An antibody Fv against a bacterial Fe-S cluster assembly protein

The surface covered by this antibody ran from a group of helices, where hydrophobic side chains lay among arginines, across cysteine-bearing loops to a set of acidic and polar strand residues. It belonged to a bacterial NifU family Fe-S cluster assembly protein of the SUF system. All structures and binding effects described here were computed, and none was measured.

Target sequence: MSLEDLYRSVILDHYRSARNKGTIENPDFHAIGDNPACGDQLEVFISFSKDGTVGDVKWNGEGCAICCASSSIMTESVKEKSKQQIFELCEKVKRLIKGEPLDPSEKDDLGELVVLEGVSKFPVRVKCATLPWVSIEIALQGKKEASTE

Starting Fv: VH: EVQLQESGPSLVKPSQTLSLTCSVTGDSIIWENWSWIRKFPGNKLEYMGYISFDGGTYYHPSLKSRISITRDTSKNQYYLQLNSVTTEDTATYYCASGSLAVWGAGTTVTVSS VL: DIVLTQSPATLSVTPGDSVSLSCRASQSVERKLHWYQQKSHESPRLLIKYASTRNSGIPSRFSGSGSGTDFTLSINSVETEDFGMYFCQQSYNNQRTFGGGTKLEIK

Structure prediction before any mutation:
């Protein structure tokens, strides 16, 4: 199985399952993410448990297959993480998606997320894939709007 | 930047099949839904349908007996076939991205004897 | 089926005027309503997405508002290049219905 076949398989799985799609009533943090290049738009919602880790996380919106799959992947990946762990994860994932170098220990930290490296050869789709990660970062900063710029 | 270009005949006879090609550059078609839209001579736009990134299709109910949208990922192209055309199918045909943010230039097709 | 009704059908204005175009949906489309401009011999151009978000490169004189069933496109101080057809379009369901259009023309 080629890396491209594995990448496509992961994207299809998450697109079809759309994990954590929905909304949260009165979330701790919320933002709307916009990708001006392709017209994608999504919402992210997150609430923390008393121990400072993610208690609930949801996304809603429309976009290309990569944007929707990345939103599903992101919301699964941030479960049970602290705010600081989410910022650290997002920084590594954004570098991976953009094709920027990660050392072997950083790739080990990402685990199965390394498959997202396949996006980097499609510049238009880099913005689609990064949108949910930028959106959750902006939400956690207390801001309402994010862009993949 | 993504660019779409329609190609195909400008004249088709009634009862024949209209076949159009959309060539996509600047992006791979495997990651997006791709649409066909037409504009009738009265400036009325009709969404005809799409092919999704996984090869599934949606067709407008009024067209579903006559329309087929397919793709060839190796050529980065997708296609419209409209069977049994009549003069009422005379229109400008557009291909567009799934979000309808990026459109081709359009190709005018006349259905006439 | 979702029907989008645009009004007025034709709007005649002088450059510099400010105008509002209406789009009504037969049922709620939430905020999944988009606006397009089409000038003669050109392809449609996305102006406003999701009721109120301007697309990249669209001048600030264009704005959109509304949700549910009633939507408005506003053009503040119409310029000569703004004359043409304007369409609303819904993405709430797969029909992706367009409205019948409003022609903006010079008075």
């Amino acid at each position: 199985m080629s890396l491209e076949d594995l990448y496509r398989s992961v994207i299809l799985d998450h697109y079809r399952s759309a994990r954590n799609k929905g909304t949260i009533e009165n979330p701790d943090f919320h933002a709307i993410g916009d990708n001006p290049a392709c017209g994608d738009q999504l919402e992210v919602f997150i609430s923390f448990s008393k121990d400072g880790t993610v208690g609930d996380v949801k996304w809603n919106g429309e976009g290309c297959a990569i944007c929707c799959a990345s939103s599903s992947i992101m919301t699964e990946s941030v479960k049970e993480k602290s705010k600081q762990q989410i910022f650290e994860l997002c920084e590594k994932v954004k570098r991976l998606i953009k094709g920027e170098p990660l050392d072997p220990s950083e790739k080990d930290d990402l685990g199965e997320l390394v498959v997202l490296e396949g996006v980097s050869k499609f510049p238009v789709r880099v913005k689609c894939a990064t949108l949910p990660w930028v959106s959750i970062e902006i939400a956690l900063q207390g801001k309402k709007e994010a862009s993949t710029e | 930047e993504v660019q779409l270009q329609e190609s195909g005949p400008s004249l088709v006879k009634p009862s024949q099949t209209l076949s159009l090609t959309c060539s996509v550059t600047g992006d791979s078609i495997i990651w997006e839904n791709w649409s066909w839209i037409r504009k009738f001579p009265g400036n009325k736009l009709e969404y005809m349908g799409y092919i999704s990134f996984d090869g599934g299709t949606y067709y407008h109910p009024s067209l579903k007996s006559r329309i087929s949208i397919t793709r060839d990922t190796s050529k980065n192209q997708y296609y419209l076939q409209l069977n049994s055309v009549t003069t009422e199918d005379t229109a400008t045909y557009y291909c567009a991205s799934g979000s309808l943010a990026v459109w081709g230039a359009g190709t005018t097709v006349t259905v006439s004897s | 089926d979702i029907v989008l009704t645009q009004s007025p059908a034709t709007l005649s204005v002088t450059p510099g005027d400010s105008v509002s175009l209406s789009c009504r949906a037969s049922q709620s489309v939430e905020r999944k309503l988009h606006w397009y401009q089409q000038k003669s011999h050109e392809s449609p151009r996305l102006l406003i997405k999701y009721a109120s978000t301007r697309n990249s490169g669209i001048p600030s004189r264009f704005s959109g508002s509304g949700s549910g069933t009633d939507f408005t496109l506003s053009i503040n101080s119409v310029e000569t290049e703004d004359f043409g057809m304007y369409f609303c379009q819904q993405s709430y369901n797969n029909q992706r219905t367009f409205g019948g259009g409003t022609k903006l023309e010079i008075k």

HC and LC mark the antibody's heavy and light chains, numbered sequentially along each chain. At the start, CDR-H1 and CDR-H2 faced the helices, with HC Asp27 and HC Glu32 both paired with target Arg125. CDR-H3 met target Cys38, and the light chain covered the strands.

The first step put serine in place of HC Asp54, tyrosine in place of LC Lys32 and glutamine in place of LC Asn55, which appeared detrimental to predicted binding. The aspartate in CDR-H2 had formed a salt bridge with target Arg16, and the lysine in CDR-L1 another with target Glu62, while the CDR-L2 asparagine only grazed target Pro36. The variant could not be placed reliably, so the lost charge pairs were only a plausible cause.

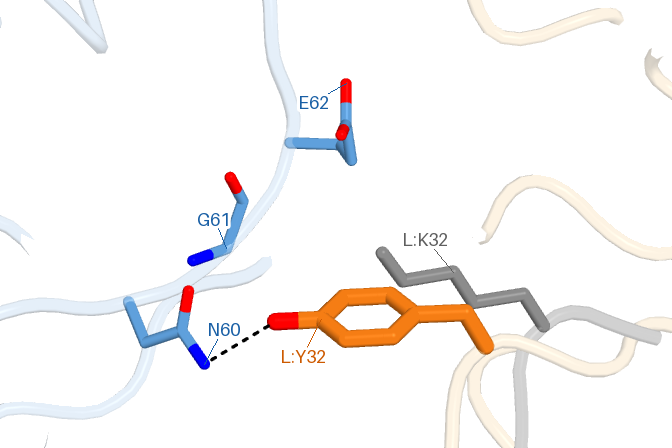
Tyrosine in place of LC Lys32 near target Asn60, Gly61 and Glu62, with the old side chain gray, the new one orange and the target blue. Dashes in these pictures mark polar contacts in a single prediction; some don't hold up in repeat predictions, and the text doesn't count them.

When we introduced alanine in place of HC Asp27, tyrosine in place of HC Phe53 and serine in place of LC Thr53, we saw much looser predicted binding. Alanine could not keep the salt bridge to target Arg125. Tyrosine added a hydroxyl to a ring that had rested on target Leu12, Tyr15 and Ala65, and the threonine had hydrogen-bonded to target Gln41. No dependable pose emerged to show which change mattered.

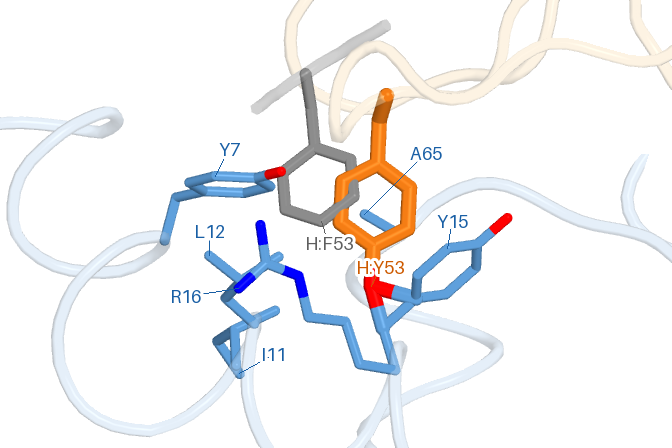
Tyrosine in place of HC Phe53, with target Leu12, Tyr15 and Ala65.

The variant with glutamate in place of HC Asp27, arginine in place of HC Trp31 and asparagine in place of HC Glu32 showed far poorer predicted binding. The tryptophan had lain among target Tyr7, Arg8, Ile11, Ile66, Phe122 and Arg125. The new pose was uncertain, but adding a positive charge and removing a negative one probably suited those arginines badly.

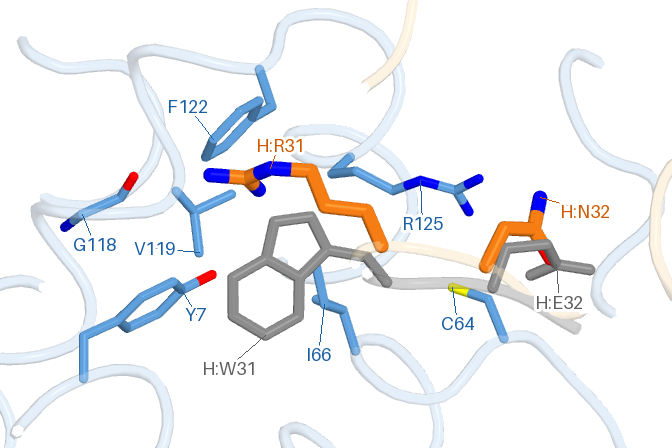
Arginine in place of HC Trp31 and asparagine in place of HC Glu32, laid onto the earlier pose beside target Ile66, Phe122 and Arg125.

Valine in place of HC Ser28, tyrosine in place of HC Phe53 and asparagine in place of LC Thr53 appeared strongly detrimental to modelled binding. The serine had leaned on target Phe122, and the new contacts could not be established. Tyrosine at HC 53 had now featured in two large setbacks, although both also altered the light-chain partner of target Gln41.

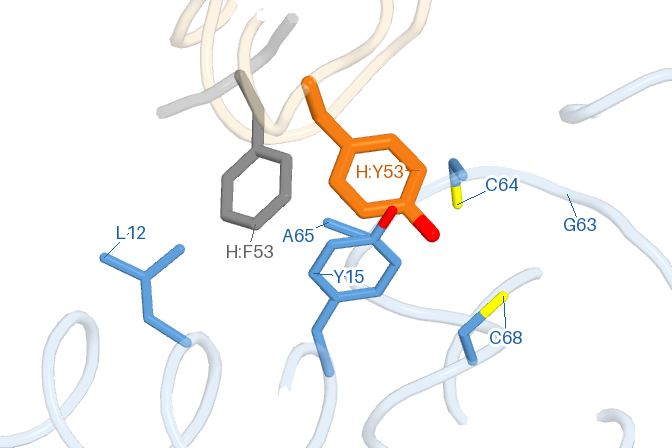
Tyrosine in place of HC Phe53, with target Leu12, Tyr15, Cys64 and Ala65.

With glutamate in place of HC Gly26, tyrosine in place of HC Glu32 and methionine in place of HC Ser99, we saw looser predicted binding. The glycine had only brushed target Val124, but the other substitutions removed a charge paired with target Arg125 and a CDR-H3 hydroxyl bonded to the backbone of target Cys38. Either loss could have mattered, though there was no trustworthy pose to check. The starting Fv remained the best design so far.

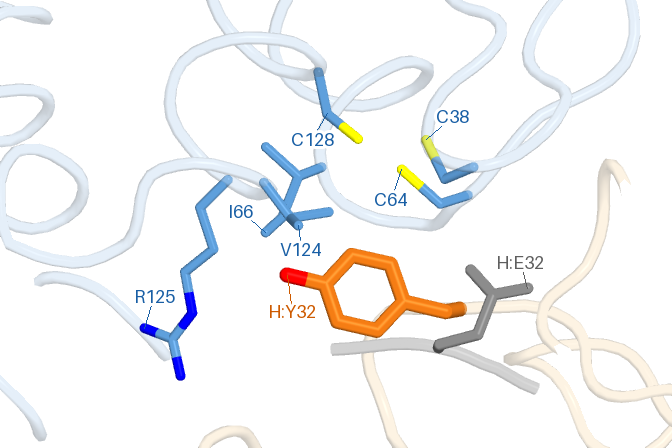
Tyrosine in place of HC Glu32, with target Cys38, Cys64 and Arg125.

The variant with isoleucine in place of HC Phe53 showed better predicted binding and became the best design so far. This CDR-H2 position kept its contacts with target Leu12, Tyr15 and Ala65 but gave up a backbone hydrogen bond to target Arg8. HC Ile30 gained packing and a backbone hydrogen bond with target Tyr7, and HC Trp31 bonded main chain to main chain with target Ile66. The smaller hydrophobe apparently let CDR-H1 settle more favorably, even though HC Glu32 lost its salt bridge.

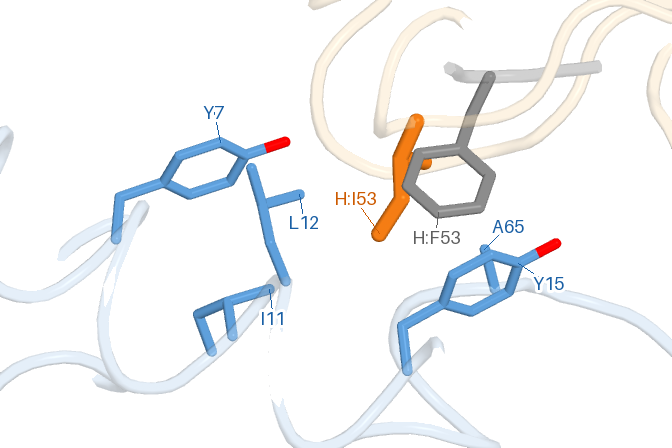
Isoleucine in place of HC Phe53, with target Tyr7, Leu12, Tyr15 and Ala65.

On that background, phenylalanine in place of HC Ile30 appeared detrimental to computed binding. The ring lay against target Arg8 and Leu12, abandoning the isoleucine's contacts with target Tyr7. HC Trp31 also left that tyrosine, and HC Ser52 left target Tyr15, suggesting that the extra bulk displaced its neighbors.

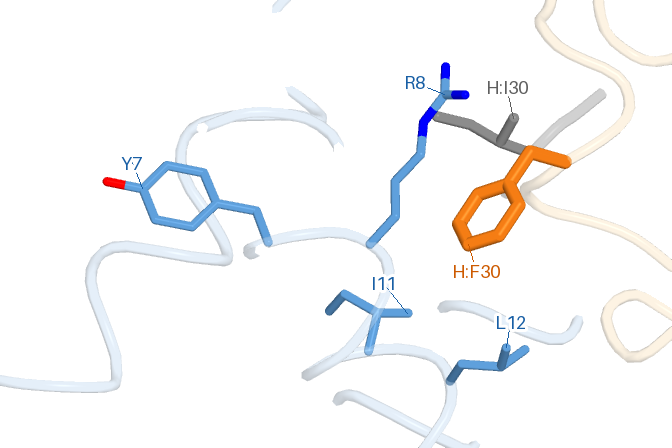
Phenylalanine in place of HC Ile30, with target Tyr7, Arg8 and Leu12.

When we introduced phenylalanine in place of HC Trp31, aspartate in place of HC Glu32 and glutamine in place of LC Asn55, we saw tighter predicted binding, and all three were carried forward. The smaller ring kept target Ile11, Ile66 and Arg125, exchanging target Tyr7, Gly118 and Val119 for Phe122. The shorter acid lost a hydrogen bond to target Ala65 but restored the salt bridge to target Arg125. The glutamine settled against target Pro36, and LC Ser56 bonded to target Glu149, while HC Ile30 lost its backbone hydrogen bond. No single substitution could be given the credit.

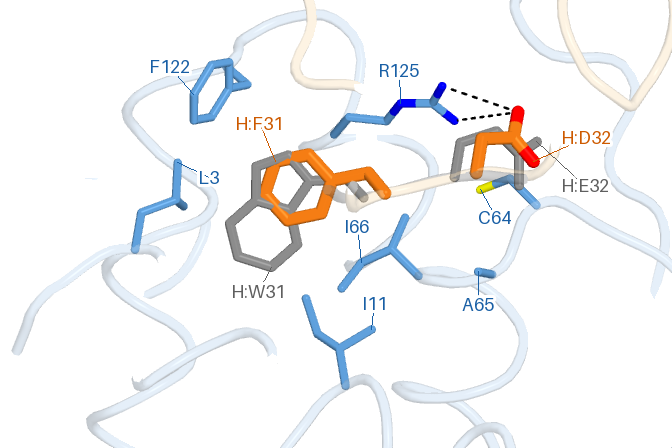
Phenylalanine in place of HC Trp31 and aspartate in place of HC Glu32, with target Ile11, Cys64, Ile66, Phe122 and Arg125.

The variant with phenylalanine in place of HC Gly26, asparagine in place of HC Phe31 and glycine in place of LC Tyr50 showed essentially unchanged predicted binding and was not kept. The new ring hardly reached target Val124, the asparagine lost target Ile11 and Ile66, and LC positions 32 and 50 let go of target Glu62. New contacts elsewhere, with target Arg16, Pro36 and Gly39, may have compensated, but they did not clearly explain such tolerance.

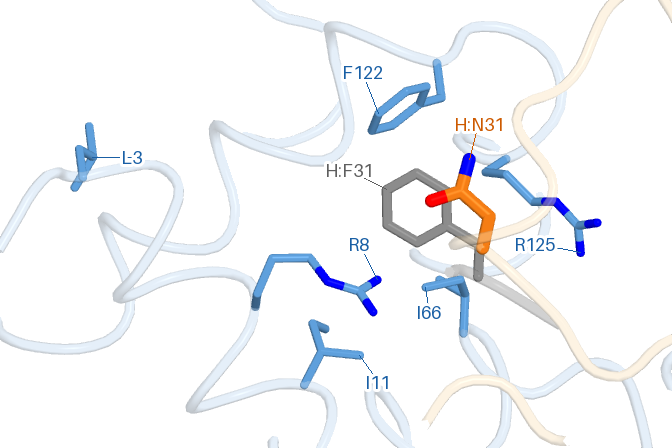
Asparagine in place of HC Phe31, with target Ile11, Ile66, Phe122 and Arg125.

Serine in place of HC Ile30 appeared severely detrimental to predicted binding. The isoleucine had covered target Leu3 and Tyr7, a hydrophobic patch that a small polar side chain would presumably leave exposed. The variant had no well-defined pose.

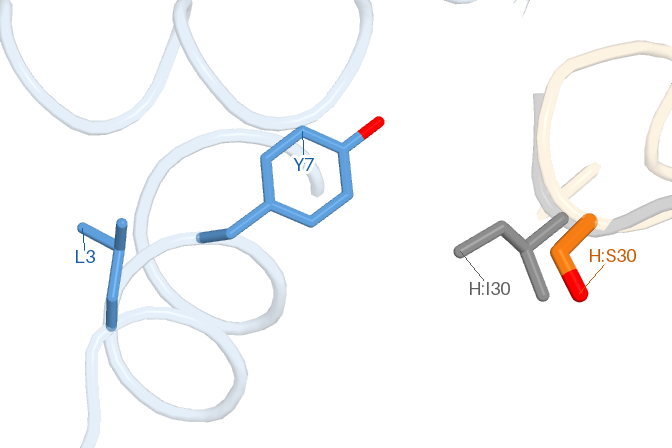
Serine in place of HC Ile30, with target Leu3 and Tyr7.

The next step introduced glutamate in place of HC Gly55, valine in place of HC Ala101 and leucine in place of LC Arg54, and we saw tighter modelled binding. This became the best design so far. The valine in CDR-H3 rested on target Cys38, as the alanine had. HC position 55 made no lasting contact before or after, and the CDR-L2 leucine lost the arginine's faint touch on target Pro36. These contacts did not explain the gain, though fuller packing or a more negative net charge might have contributed.

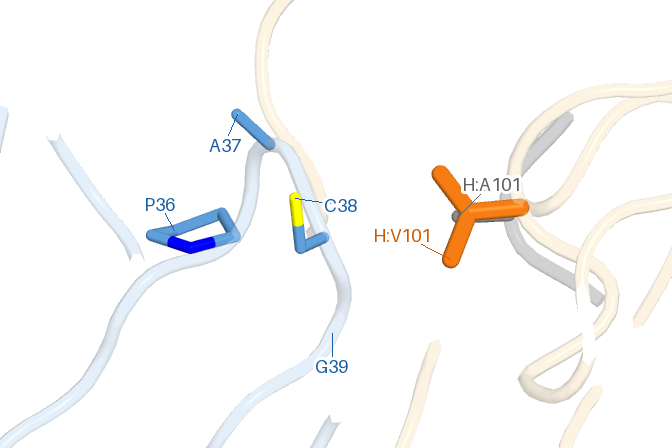
Valine in place of HC Ala101, with target Pro36, Ala37, Cys38 and Gly39.

The variant with valine in place of LC Ser56 showed about the same predicted binding and was set aside. By then the serine only skimmed target Pro36 and Glu149. Valine sat more closely against that glutamate, but a nonpolar contact with a charged terminal residue probably offered little.

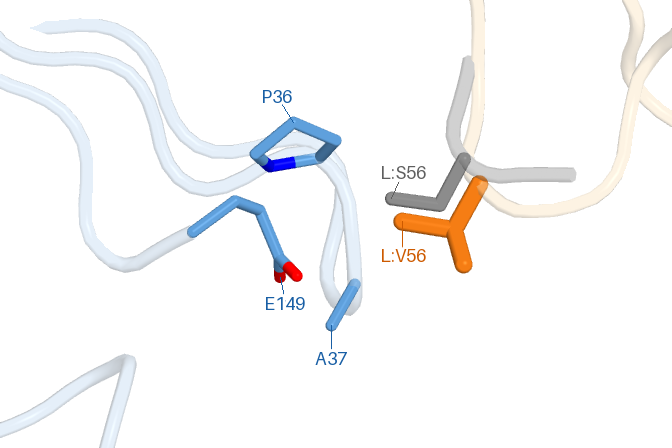
Valine in place of LC Ser56, with target Pro36, Ala37 and Glu149.

Tryptophan in place of HC Asp32 appeared highly detrimental to computed binding. The aspartate had fitted against target Cys64 and paired with target Arg125. An indole lacks that charge and was probably too large for the space, although the model gave no convincing arrangement to inspect.

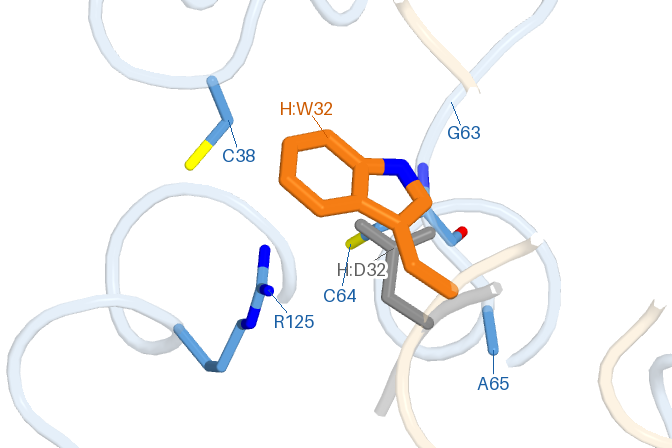
Tryptophan in place of HC Asp32, with target Cys38, Cys64 and Arg125.

With aspartate in place of HC Phe31, glutamine in place of HC Trp34 and tyrosine in place of HC Val101, we saw much looser predicted binding. The aspartate found a salt bridge to target Arg8, but of the ring's partners it kept only target Ile66, and the main-chain bonds to target Ala65 and Ile66 disappeared. The glutamine lost a marginal contact with target Arg125, the tyrosine spread over target Cys38 and Gly39, and HC Asp27 no longer lay against target Val124 and Arg125. New charge pairs seemed a poor exchange for so much packing.

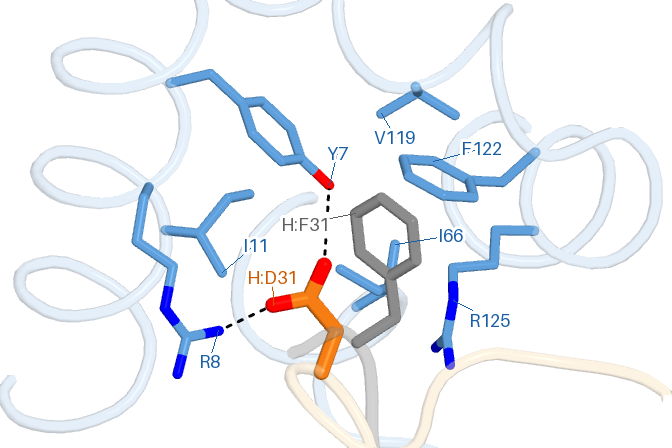
Aspartate in place of HC Phe31, with target Arg8, Ile66, Phe122 and Arg125.

The variant with proline in place of HC Ile30 showed poorer predicted binding. Contact with target Leu3 and Tyr7 vanished, and HC Phe31 lost its main-chain bonds and its contact with target Arg125. Proline's constrained backbone probably reshaped CDR-H1.

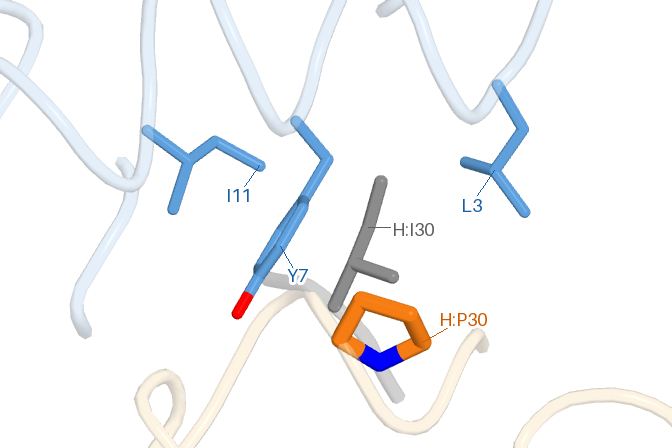
Proline in place of HC Ile30, with target Leu3, Tyr7 and Ile11.

Isoleucine in place of HC Asp32 appeared detrimental to modelled binding. It still lay against target Cys64 and Arg125 but could form no salt bridge. Hydrogen bonds from HC Phe31 to target Ala65 and from LC Tyr50 to target Glu62 also went, suggesting that packing alone could not replace the acid.

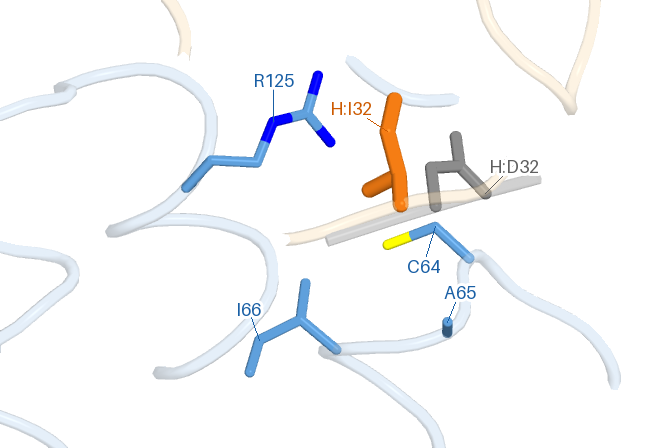
Isoleucine in place of HC Asp32, with target Cys64, Ala65 and Arg125.

When we introduced tyrosine in place of HC Phe31, phenylalanine in place of HC Ile53 and methionine in place of HC Asp54, we saw far looser predicted binding. The tyrosine gained target Tyr7 but lost target Leu6, Ile11 and Val119, along with the main-chain bonds. The phenylalanine kept the isoleucine's packing partners without its backbone bond to target Tyr7. Methionine traded the salt bridge for contact with target Leu12, Tyr15 and Arg16. Each may have contributed, and phenylalanine had already fared worse than isoleucine at HC 53 in a direct comparison.

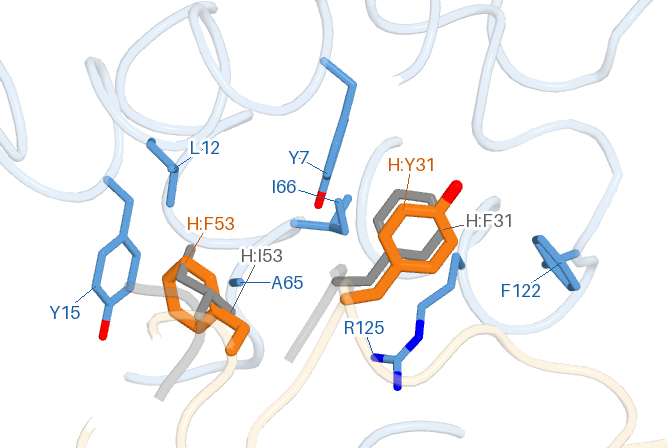
Tyrosine in place of HC Phe31 and phenylalanine in place of HC Ile53, with target Tyr7, Leu12, Tyr15, Ile66 and Phe122.

The best design overall carried HC Phe31, Asp32, Ile53, Glu55 and Val101, with LC Leu54 and Gln55. It was predicted to bind far better than the starting Fv, with moderate confidence in the modelled interface.

Final Fv: VH: EVQLQESGPSLVKPSQTLSLTCSVTGDSIIFDNWSWIRKFPGNKLEYMGYISIDEGTYYHPSLKSRISITRDTSKNQYYLQLNSVTTEDTATYYCASGSLVVWGAGTTVTVSS VL: DIVLTQSPATLSVTPGDSVSLSCRASQSVERKLHWYQQKSHESPRLLIKYASTLQSGIPSRFSGSGSGTDFTLSINSVETEDFGMYFCQQSYNNQRTFGGGTKLEIK

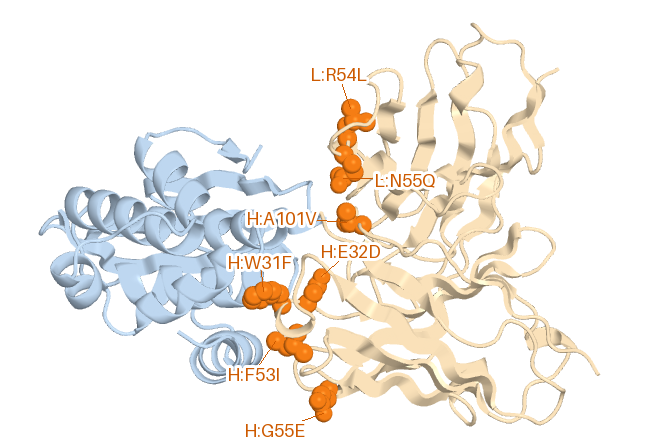
The final complex, with the target pale blue, the antibody pale orange and the side chains that differ from the start as orange spheres.

On this target, the predictions favored an interface built around CDR-H1. Isoleucine at HC 30, over target Leu3 and Tyr7, outperformed phenylalanine, serine and proline. Aspartate at HC 32, which joined HC Asp27 on target Arg125, outperformed isoleucine and tryptophan. Phenylalanine at HC 31 suited the patch around target Ile11, Ile66 and Phe122, although it was never tested alone and asparagine was tolerated in one combination. In CDR-H2, the models preferred isoleucine to an aromatic ring at HC 53.

With less direct support, the predictions favored keeping an acid at HC 54 for target Arg16, serine at HC 99 and a small hydrophobe at HC 101 for target Cys38, lysine at LC 32 for target Glu62, and glutamine at LC 55 for target Pro36. They disfavored combinations that put a charge at HC 31 and, most clearly, substitutions that disturbed the packing at HC 30 or removed the acid at HC 32.